Side-chain swaps in a nanobody against an Aha1-like domain

The target is a bacterial Activator of Hsp90 ATPase homologue 1/2-like C-terminal domain-containing protein.

Target sequence: MKGNLQFDFLVDKDNNTLTIVREFNAERQLVWDCYTKLEFLDKWFAPKPFTTKTKSMDFKNGGHWHYAMIDPEGPEYWGYTEYYDVNPIDYYRSIDSFCDSEGTINQELPTANWKVTFTDKGENAIVTTVVSYDSLNELEAVINMGMEEGMLSTLEKLDELLVALKK

Starting nanobody, numbered sequentially along the chain: DVQLVESGGGLVQPGGSLRLSCAASESNSFILVMAWYRQGPGEQRELVAVISFHRGPGYADSVKGRFTISRDNAKNMVYLLMSNLRPEDTAVYYCNRNGFGPWGQGTQVTVSS

The predicted pose of the binder on its target:
């Protein structure tokens, strides 16, 4: 049963960061796999009603994830993630960029810097996600665009996936 | 189906300001990305500004420091605040979901001394 699973959305305006703390009713290894393997990411990463389509992925230091979030009505929103500081089952860092369907990163557009950390809580796992922005204006802009709503939507999809995987 | 309607254009002197508005018809839909584009006479449409729910706002080099993209979730509106306008900013401005059609009619901005 889900019980009282932690979810915190913490804004740090002094350091221009968002911290999302989320408890999952699953072992750390399984949650790590869901964040790092395309067959799982494709099932949960995009907020409702969008879906995820991976074009290519190589999860390692210096590796990448080229993906789209697909609108049910057709539009595709492409992203390119570059992985670094990968410490298996513990944490990783990444830079997420705007790109086209061929994987060409738009160098004029901003990136987002992510650190995703996985810790144990008994039989459960906690994922701590820190997203860093270059300025307070950028931080406030994503909050006003719906960052908390989007993250909650995606993480609820991950809950559903984890239930299905444990059967 | 999302319809995007641009407004707020007009004639302005160099150094002036305008705020463009983009109204989205589906108030209950989650918006991943919204962008402003512009098209000058005889030119191709170019990206001016973009905002997403997880990446900070981005701007073309030609408008950095002068233009600000923002969203008002309560009104389901996306704005482009343009300041210190220059004659080369003259164009039809369009809002769009990151270049994916269909395109609206746009709103004309003319900067003329």
């Amino acid at each position: 049963m889900k019980g009282n699973l932690q979810f915190d959305f913490l804004v740090d305006k002094d350091n221009n960061t968002l911290t999302i703390v989320r408890e999952f009713n699953a072992e750390r290894q399984l949650v790590w796999d869901c964040y790092t393997k395309l067959e799982f990411l494709d099932k949960w990463f995009a907020p409702k009603p969008f879906t995820t389509k991976t074009k290519s992925m190589d999860f390692k230091n210096g590796g990448h994830w080229h993906y789209a979030m697909i609108d049910p009505e057709g539009p595709e929103y492409w992203g390119y993630t570059e992985y670094y500081d990968v410490n298996p089952i513990d944490y990783y860092r990444s830079i997420d960029s705007f790109c086209d369907s061929e994987g060409t990163i738009n160098q004029e557009l901003p990136t987002a810097n992510w650190k995703v950390t996985f810790t144990d809580k008994g039989e459960n796992a906690i994922v701590t996600t820190v997203v860093s922005y270059d300025s307070l204006n950028e931080l406030e802009a994503v909050i006003n665009m719906g960052m908390e709503e989007g993250m909650l939507s995606t993480l609820e999809k991950l809950d559903e996936l984890l239930v299905a995987l444990k059967k | 189906d999302v319809q995007l309607v641009e407004s707020g254009g007009g004639l302005v002197q160099p150094g002036g300001s305008l705020r463009l508005s983009c109204a989205a018809s589906e108030s209950n839909s989650f918006i991943l990305v919204m962008a402003w584009y512009r098209q000058g006479p005889g030119e191709q449409r170019e990206l001016v500004a973009v905002i997403s729910f997880h990446r900070g706002p981005g701007y073309a080099d030609s408008v950095k420091g002068r233009f600000t993209i923002s969203r008002d979730n309560a009104k389901n509106m996306v704005y482009l605040l343009m300041s210190n306008l220059r004659p080369e900013d003259t164009a039809v401005y369009y809002c769009n979901r990151n270049g994916f059609g269909p395109w609206g009619q746009g709103t004309q901005v003319t900067v003329s001394s």

None of these binders has been made or tested, so every structure and every effect on binding is a computed prediction.

What does V33L, in the nanobody's CDR1, do to the starting design?

Result: The variant is predicted to bind more tightly and becomes the working design. Valine touched the target's Y77 and F98, whereas leucine touches only Y77. In CDR3, N98 gains a hydrogen bond to the backbone of target E76, and R97 stops packing against Y77. The benefit may come from this local readjustment more than from leucine's own contacts.

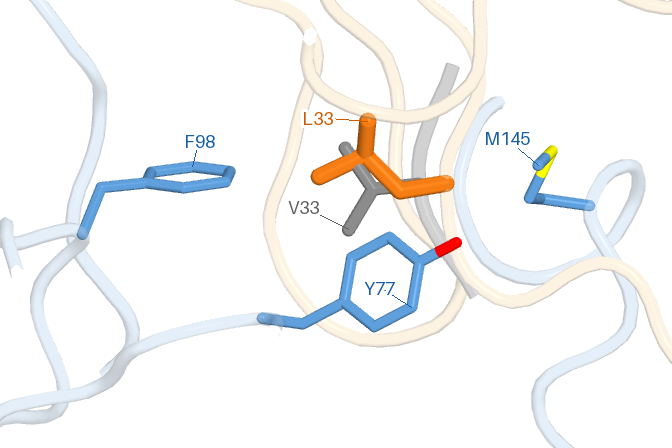
V33L near target Y77, F98 and M145, with the old side chain gray, the new one orange and target residues blue. The close-ups each come from a single predicted structure, whose polar contacts are dashed; the text counts only contacts that most of the models share.

What happens with I31R, in the same loop?

Result: Predicted binding is greatly reduced, and no reliable pose emerges. Isoleucine lay against the target's M145, and a long, charged arginine may be a poor neighbor for that nonpolar side chain.

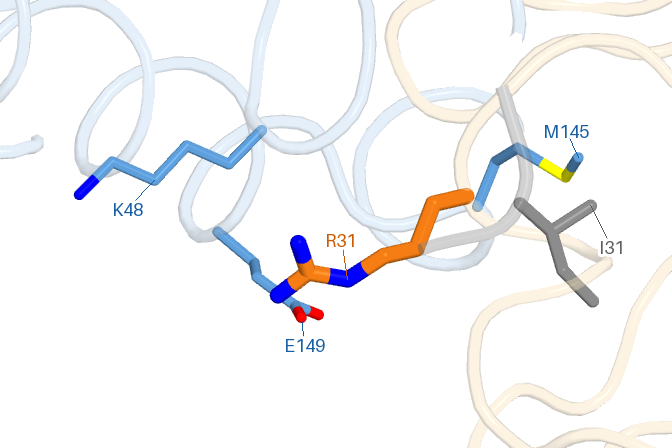
I31R laid onto the earlier pose, near target K48, M145 and E149.

How does a small, neutral residue fare there, in I31N?

Result: This variant is also predicted to bind far more weakly, with its placement uncertain. Asparagine and arginine differ in size and charge but are both polar, which suggests that the position needs hydrophobic character. I31 stays.

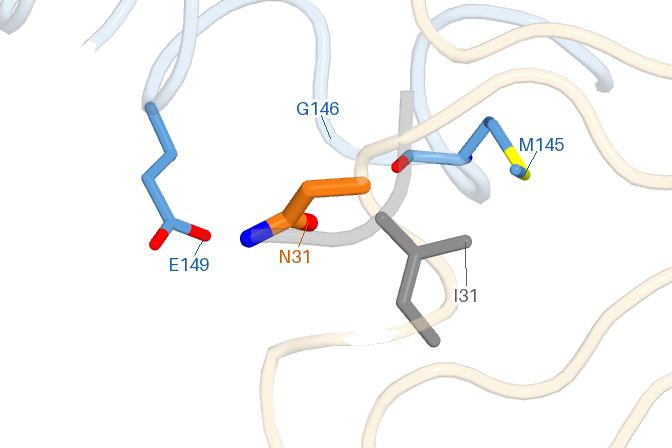
I31N laid onto the earlier pose, near target M145, G146 and E149.

What follows from R55N, in CDR2?

Result: Predicted binding is reduced. Arginine formed a salt bridge with target D96, hydrogen-bonded to Y67 and the backbone of S97, and rested against S97 and F98. Asparagine manages only a hydrogen bond to the D96 backbone and contact with F98. It probably lacks the reach and charge this strand surface favors, so R55 is kept.

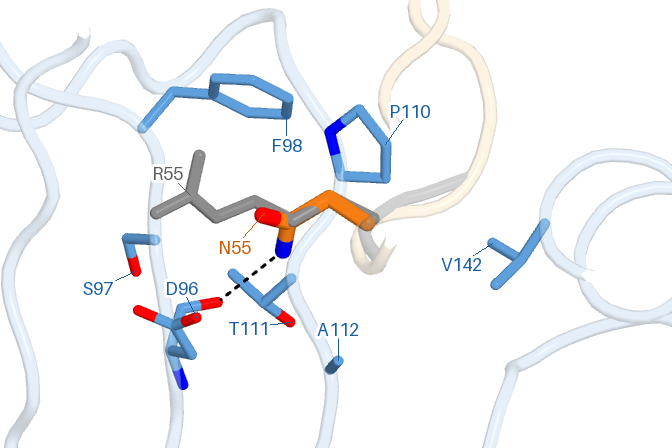
R55N beside target D96, S97 and F98.

Back in CDR1, what is the effect of F30L?

Result: The variant is predicted to bind much more weakly and cannot be placed with confidence. Phenylalanine spanned the target's P47, F50, G146, E149 and G150, where a loop meets a helix. Leucine is hydrophobic too, but may be unable to replace a broad, flat ring.

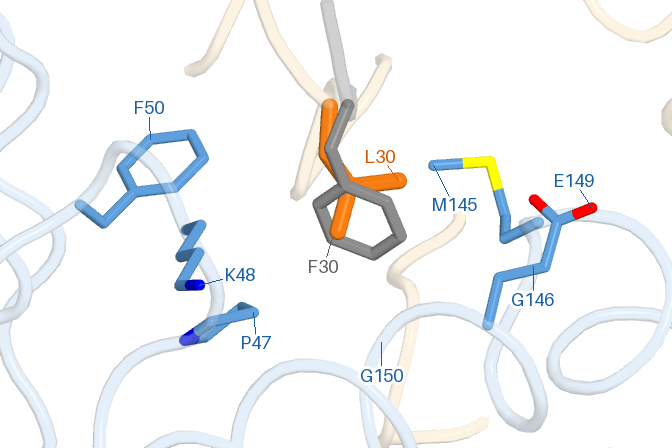
F30L among target P47, F50, G146, E149 and G150.

What about H54K, in CDR2?

Result: Predicted binding is sharply reduced, without a trustworthy pose. Histidine hydrogen-bonded to target D96, nestled against W114 and M147, and made a backbone hydrogen bond with Y133. Lysine could in principle pair with D96, but the site seems to need a compact ring that both packs and hydrogen-bonds.

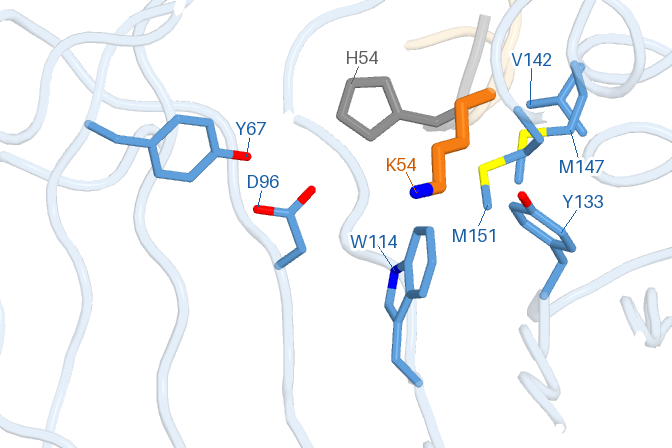
H54K laid onto the earlier pose, near target D96, W114, Y133 and M147.

Does L33Y change anything?

Result: Predicted binding is essentially unchanged, and L33 remains. Tyrosine keeps the contact with target Y77 and also reaches F98. The original valine touched both as well, so simply reaching F98 does not appear to decide the outcome.

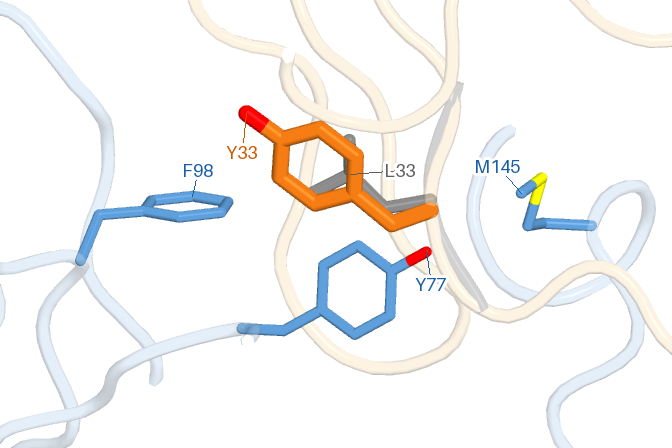
L33Y beside target Y77 and F98.

What comes of P57F, in CDR2?

Result: Predicted binding stays about the same, and the swap is not adopted. Proline sat against E138 and A141 on a target helix, and phenylalanine extends that contact to N137. Binder L33 picks up target F98, while binder R55 packs closer to D96 but loses its hydrogen bond to the S97 backbone. These changes may cancel out.

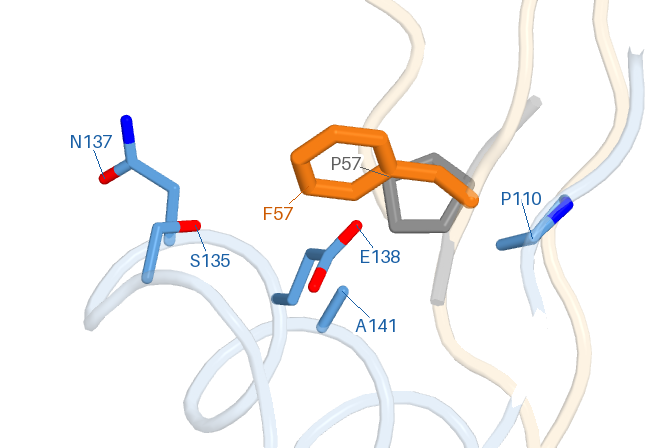
P57F beside target N137, E138 and A141.

What does one added hydroxyl do, in the CDR2 swap F53Y?

Result: The variant is predicted to bind far more weakly, and its pose is unresolved. Phenylalanine lay among the target's P47, M69, M147 and G150. In such nonpolar surroundings, a hydroxyl may be buried without a hydrogen-bonding partner.

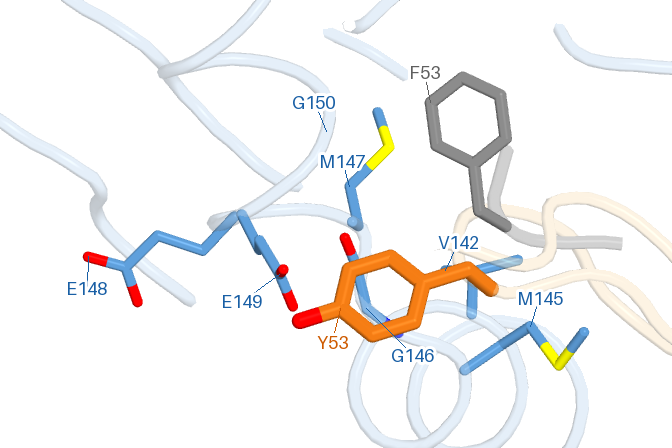
F53Y laid onto the earlier pose, near target G146, M147 and G150.

How does G58V, further along CDR2, turn out?

Result: Predicted binding is greatly reduced, with no dependable pose. Glycine only grazed the target's L109 and P110, so lost contacts explain little. Valine may crowd that target loop or restrict a backbone shape that glycine allows.

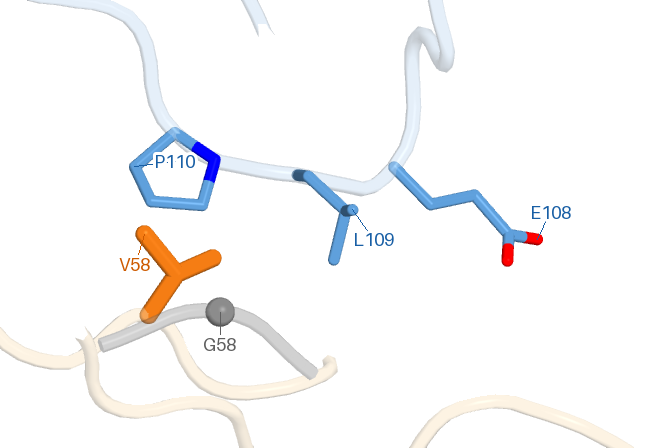
G58V near target E108, L109 and P110.

What if position 53 takes a larger ring, in F53W?

Result: Predicted binding is improved, and tryptophan joins L33 in the working design. It keeps the contacts with target P47, M69, M147 and G150 and adds M151. Elsewhere, binder L33 gains target F98 and binder F100 loses target G74. The indole probably fills this methionine-rich pocket more fully, without projecting a hydroxyl as tyrosine does.

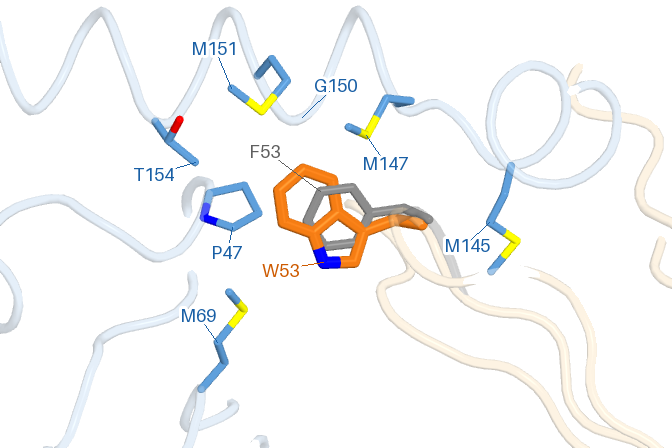
F53W among target P47, M69, M147, G150 and M151.

From there, what does W53P do?

Result: The variant is predicted to bind much more weakly, and no convincing pose is found. Proline would leave most of the pocket empty and could also distort the CDR2 backbone.

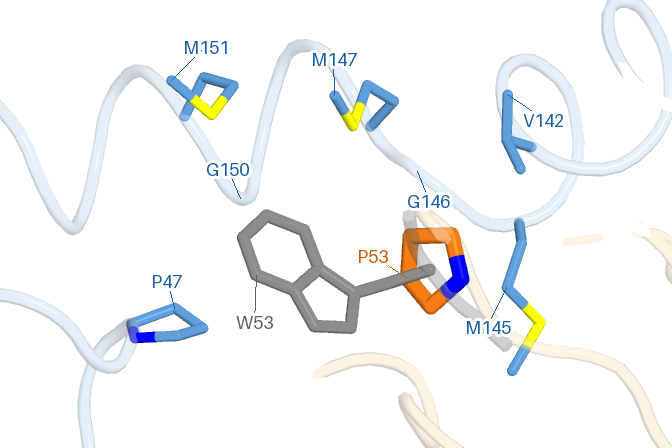
W53P laid onto the earlier pose, near target P47, M147, G150 and M151.

Where does F30I leave the design?

Result: Predicted binding is reduced. Isoleucine still touches target P47 and E149 but gives up F50, G146 and G150, consistent with a need for the ring's breadth. The contacts do not explain why the loss is milder than with leucine.

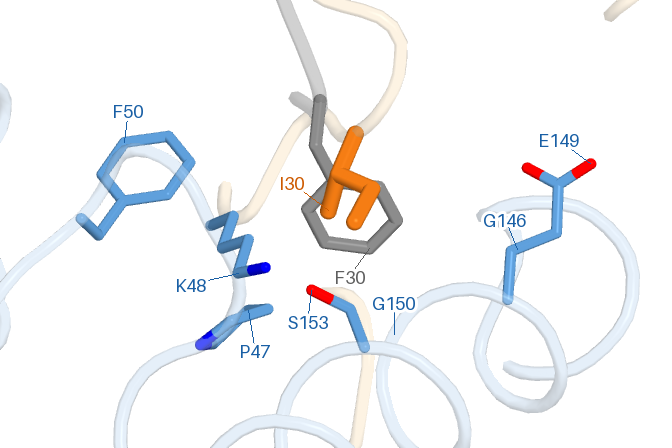
F30I near target P47, F50, G146, E149 and G150.

What happens when P57D brings a negative charge into CDR2?

Result: The variant is predicted to bind more tightly, and D57 enters the working design. Aspartate keeps proline's contact with target A141 and hydrogen-bonds to the backbone of E138, despite lying near that residue's like charge. In the framework, D61 and K64 gain backbone-mediated hydrogen bonds with target E108, and R71 gains packing against N144. Binder I31 loses contact with target M145, as does R71's hydrogen bond to that residue's backbone. The new hydrogen bonds plausibly outweigh these losses and the repulsion.

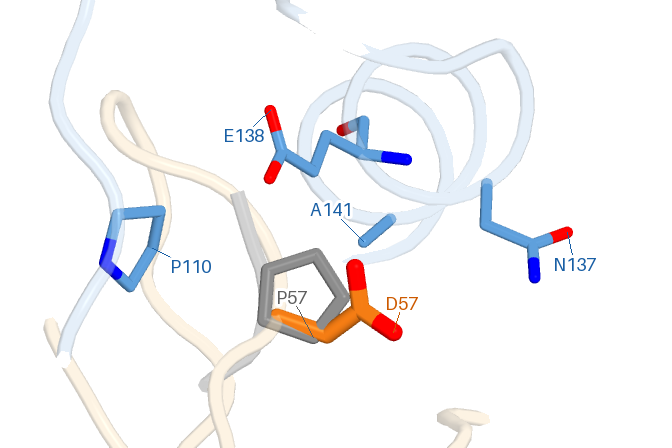
P57D beside target N137, E138 and A141.

How does a polar residue do at position 30, in F30N?

Result: This variant is predicted to bind more weakly. Asparagine touches only target P49 and F50, abandoning P47 and the helix. Binder L32 also loses target P47, and binder D61 loses its hydrogen bond with E108. F30 stays, its ring apparently bridging loop and helix better than any replacement tried.

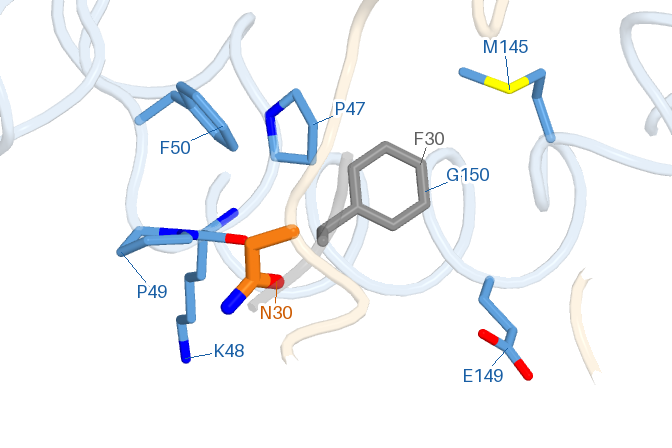
F30N near target P47, P49, F50 and E149.

What is the outcome of G56R, in CDR2?

Result: Predicted binding is greatly reduced, and the pose is uncertain. Glycine made only glancing contact with target P110, E138, A141 and V142. Although arginine might pair with E138, there is probably too little room for it, or the turn may depend on glycine's flexibility.

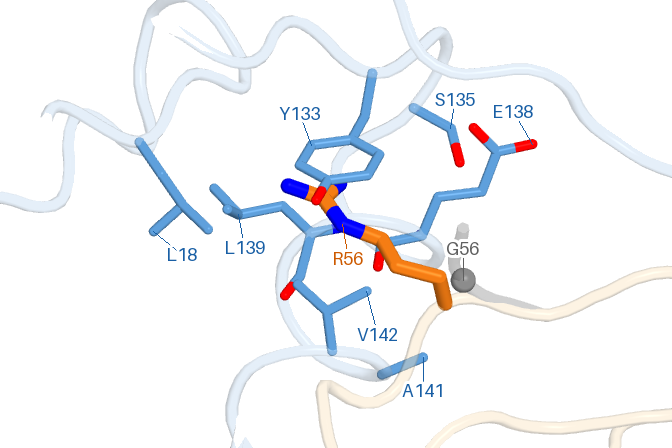
G56R laid onto the earlier pose, near target E138, A141 and V142.

What does a different ring do at position 53, in W53H?

Result: The variant is predicted to bind far more weakly and has no reliable placement. Histidine is smaller and more polar than tryptophan, and likely a poor match for the target's M69, M147 and M151. Aromaticity alone seems insufficient here.

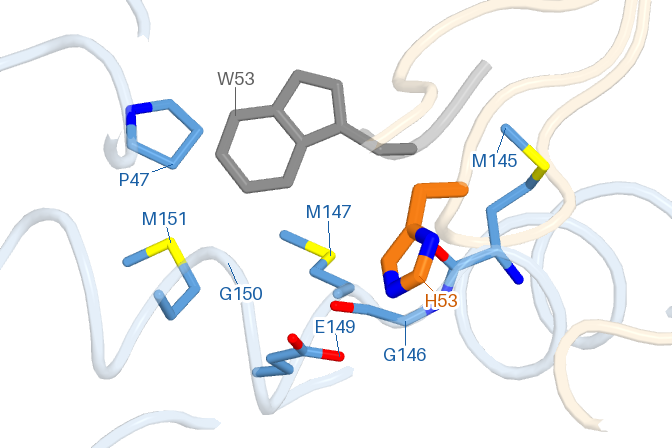
W53H laid onto the earlier pose, near target P47, M147, G150 and M151.

The best design overall carries V33L, F53W and P57D. It is predicted to bind much more tightly than the starting nanobody, with a confidently modelled interface.

Final sequence: DVQLVESGGGLVQPGGSLRLSCAASESNSFILLMAWYRQGPGEQRELVAVISWHRGDGYADSVKGRFTISRDNAKNMVYLLMSNLRPEDTAVYYCNRNGFGPWGQGTQVTVSS

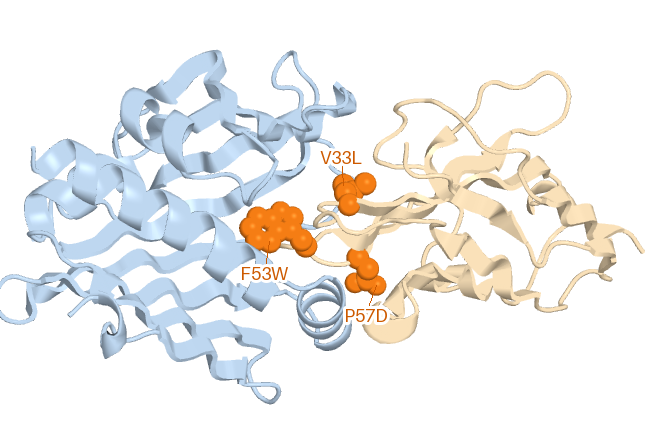
The final complex, with the target pale blue, the binder pale orange and the side chains that differ from the start as orange spheres.

So what does this target want from a binder? The predictions favor large, hydrophobic aromatic rings at two positions: F30 across the target's P47, F50 and G146 to G150 stretch, and W53 in the pocket lined by M69, M147 and M151. Beside them, they favor H54 and R55, a compact polar ring and a long positive side chain that both engage target D96.

Around this core, the predictions favor leucine or tyrosine at binder position 33, against target Y77, and aspartate at 57, where a hydrogen bond to the target helix seems worth more than added bulk. Isoleucine is preferred at 31, though its contact with target M145 is absent from the final model and may not be the whole reason. Binder L32, V50 and I51 supply further hydrophobic packing, and R97 pairs with target D71 and E73, but these positions were not varied.

The predictions argue against polar residues at 31, smaller nonaromatic ones at 30, tyrosine, histidine or proline at 53, lysine at 54 and asparagine at 55. They also favor leaving the glycines at 56 and 58, where positions that make almost no contact appear to have little tolerance for bulk.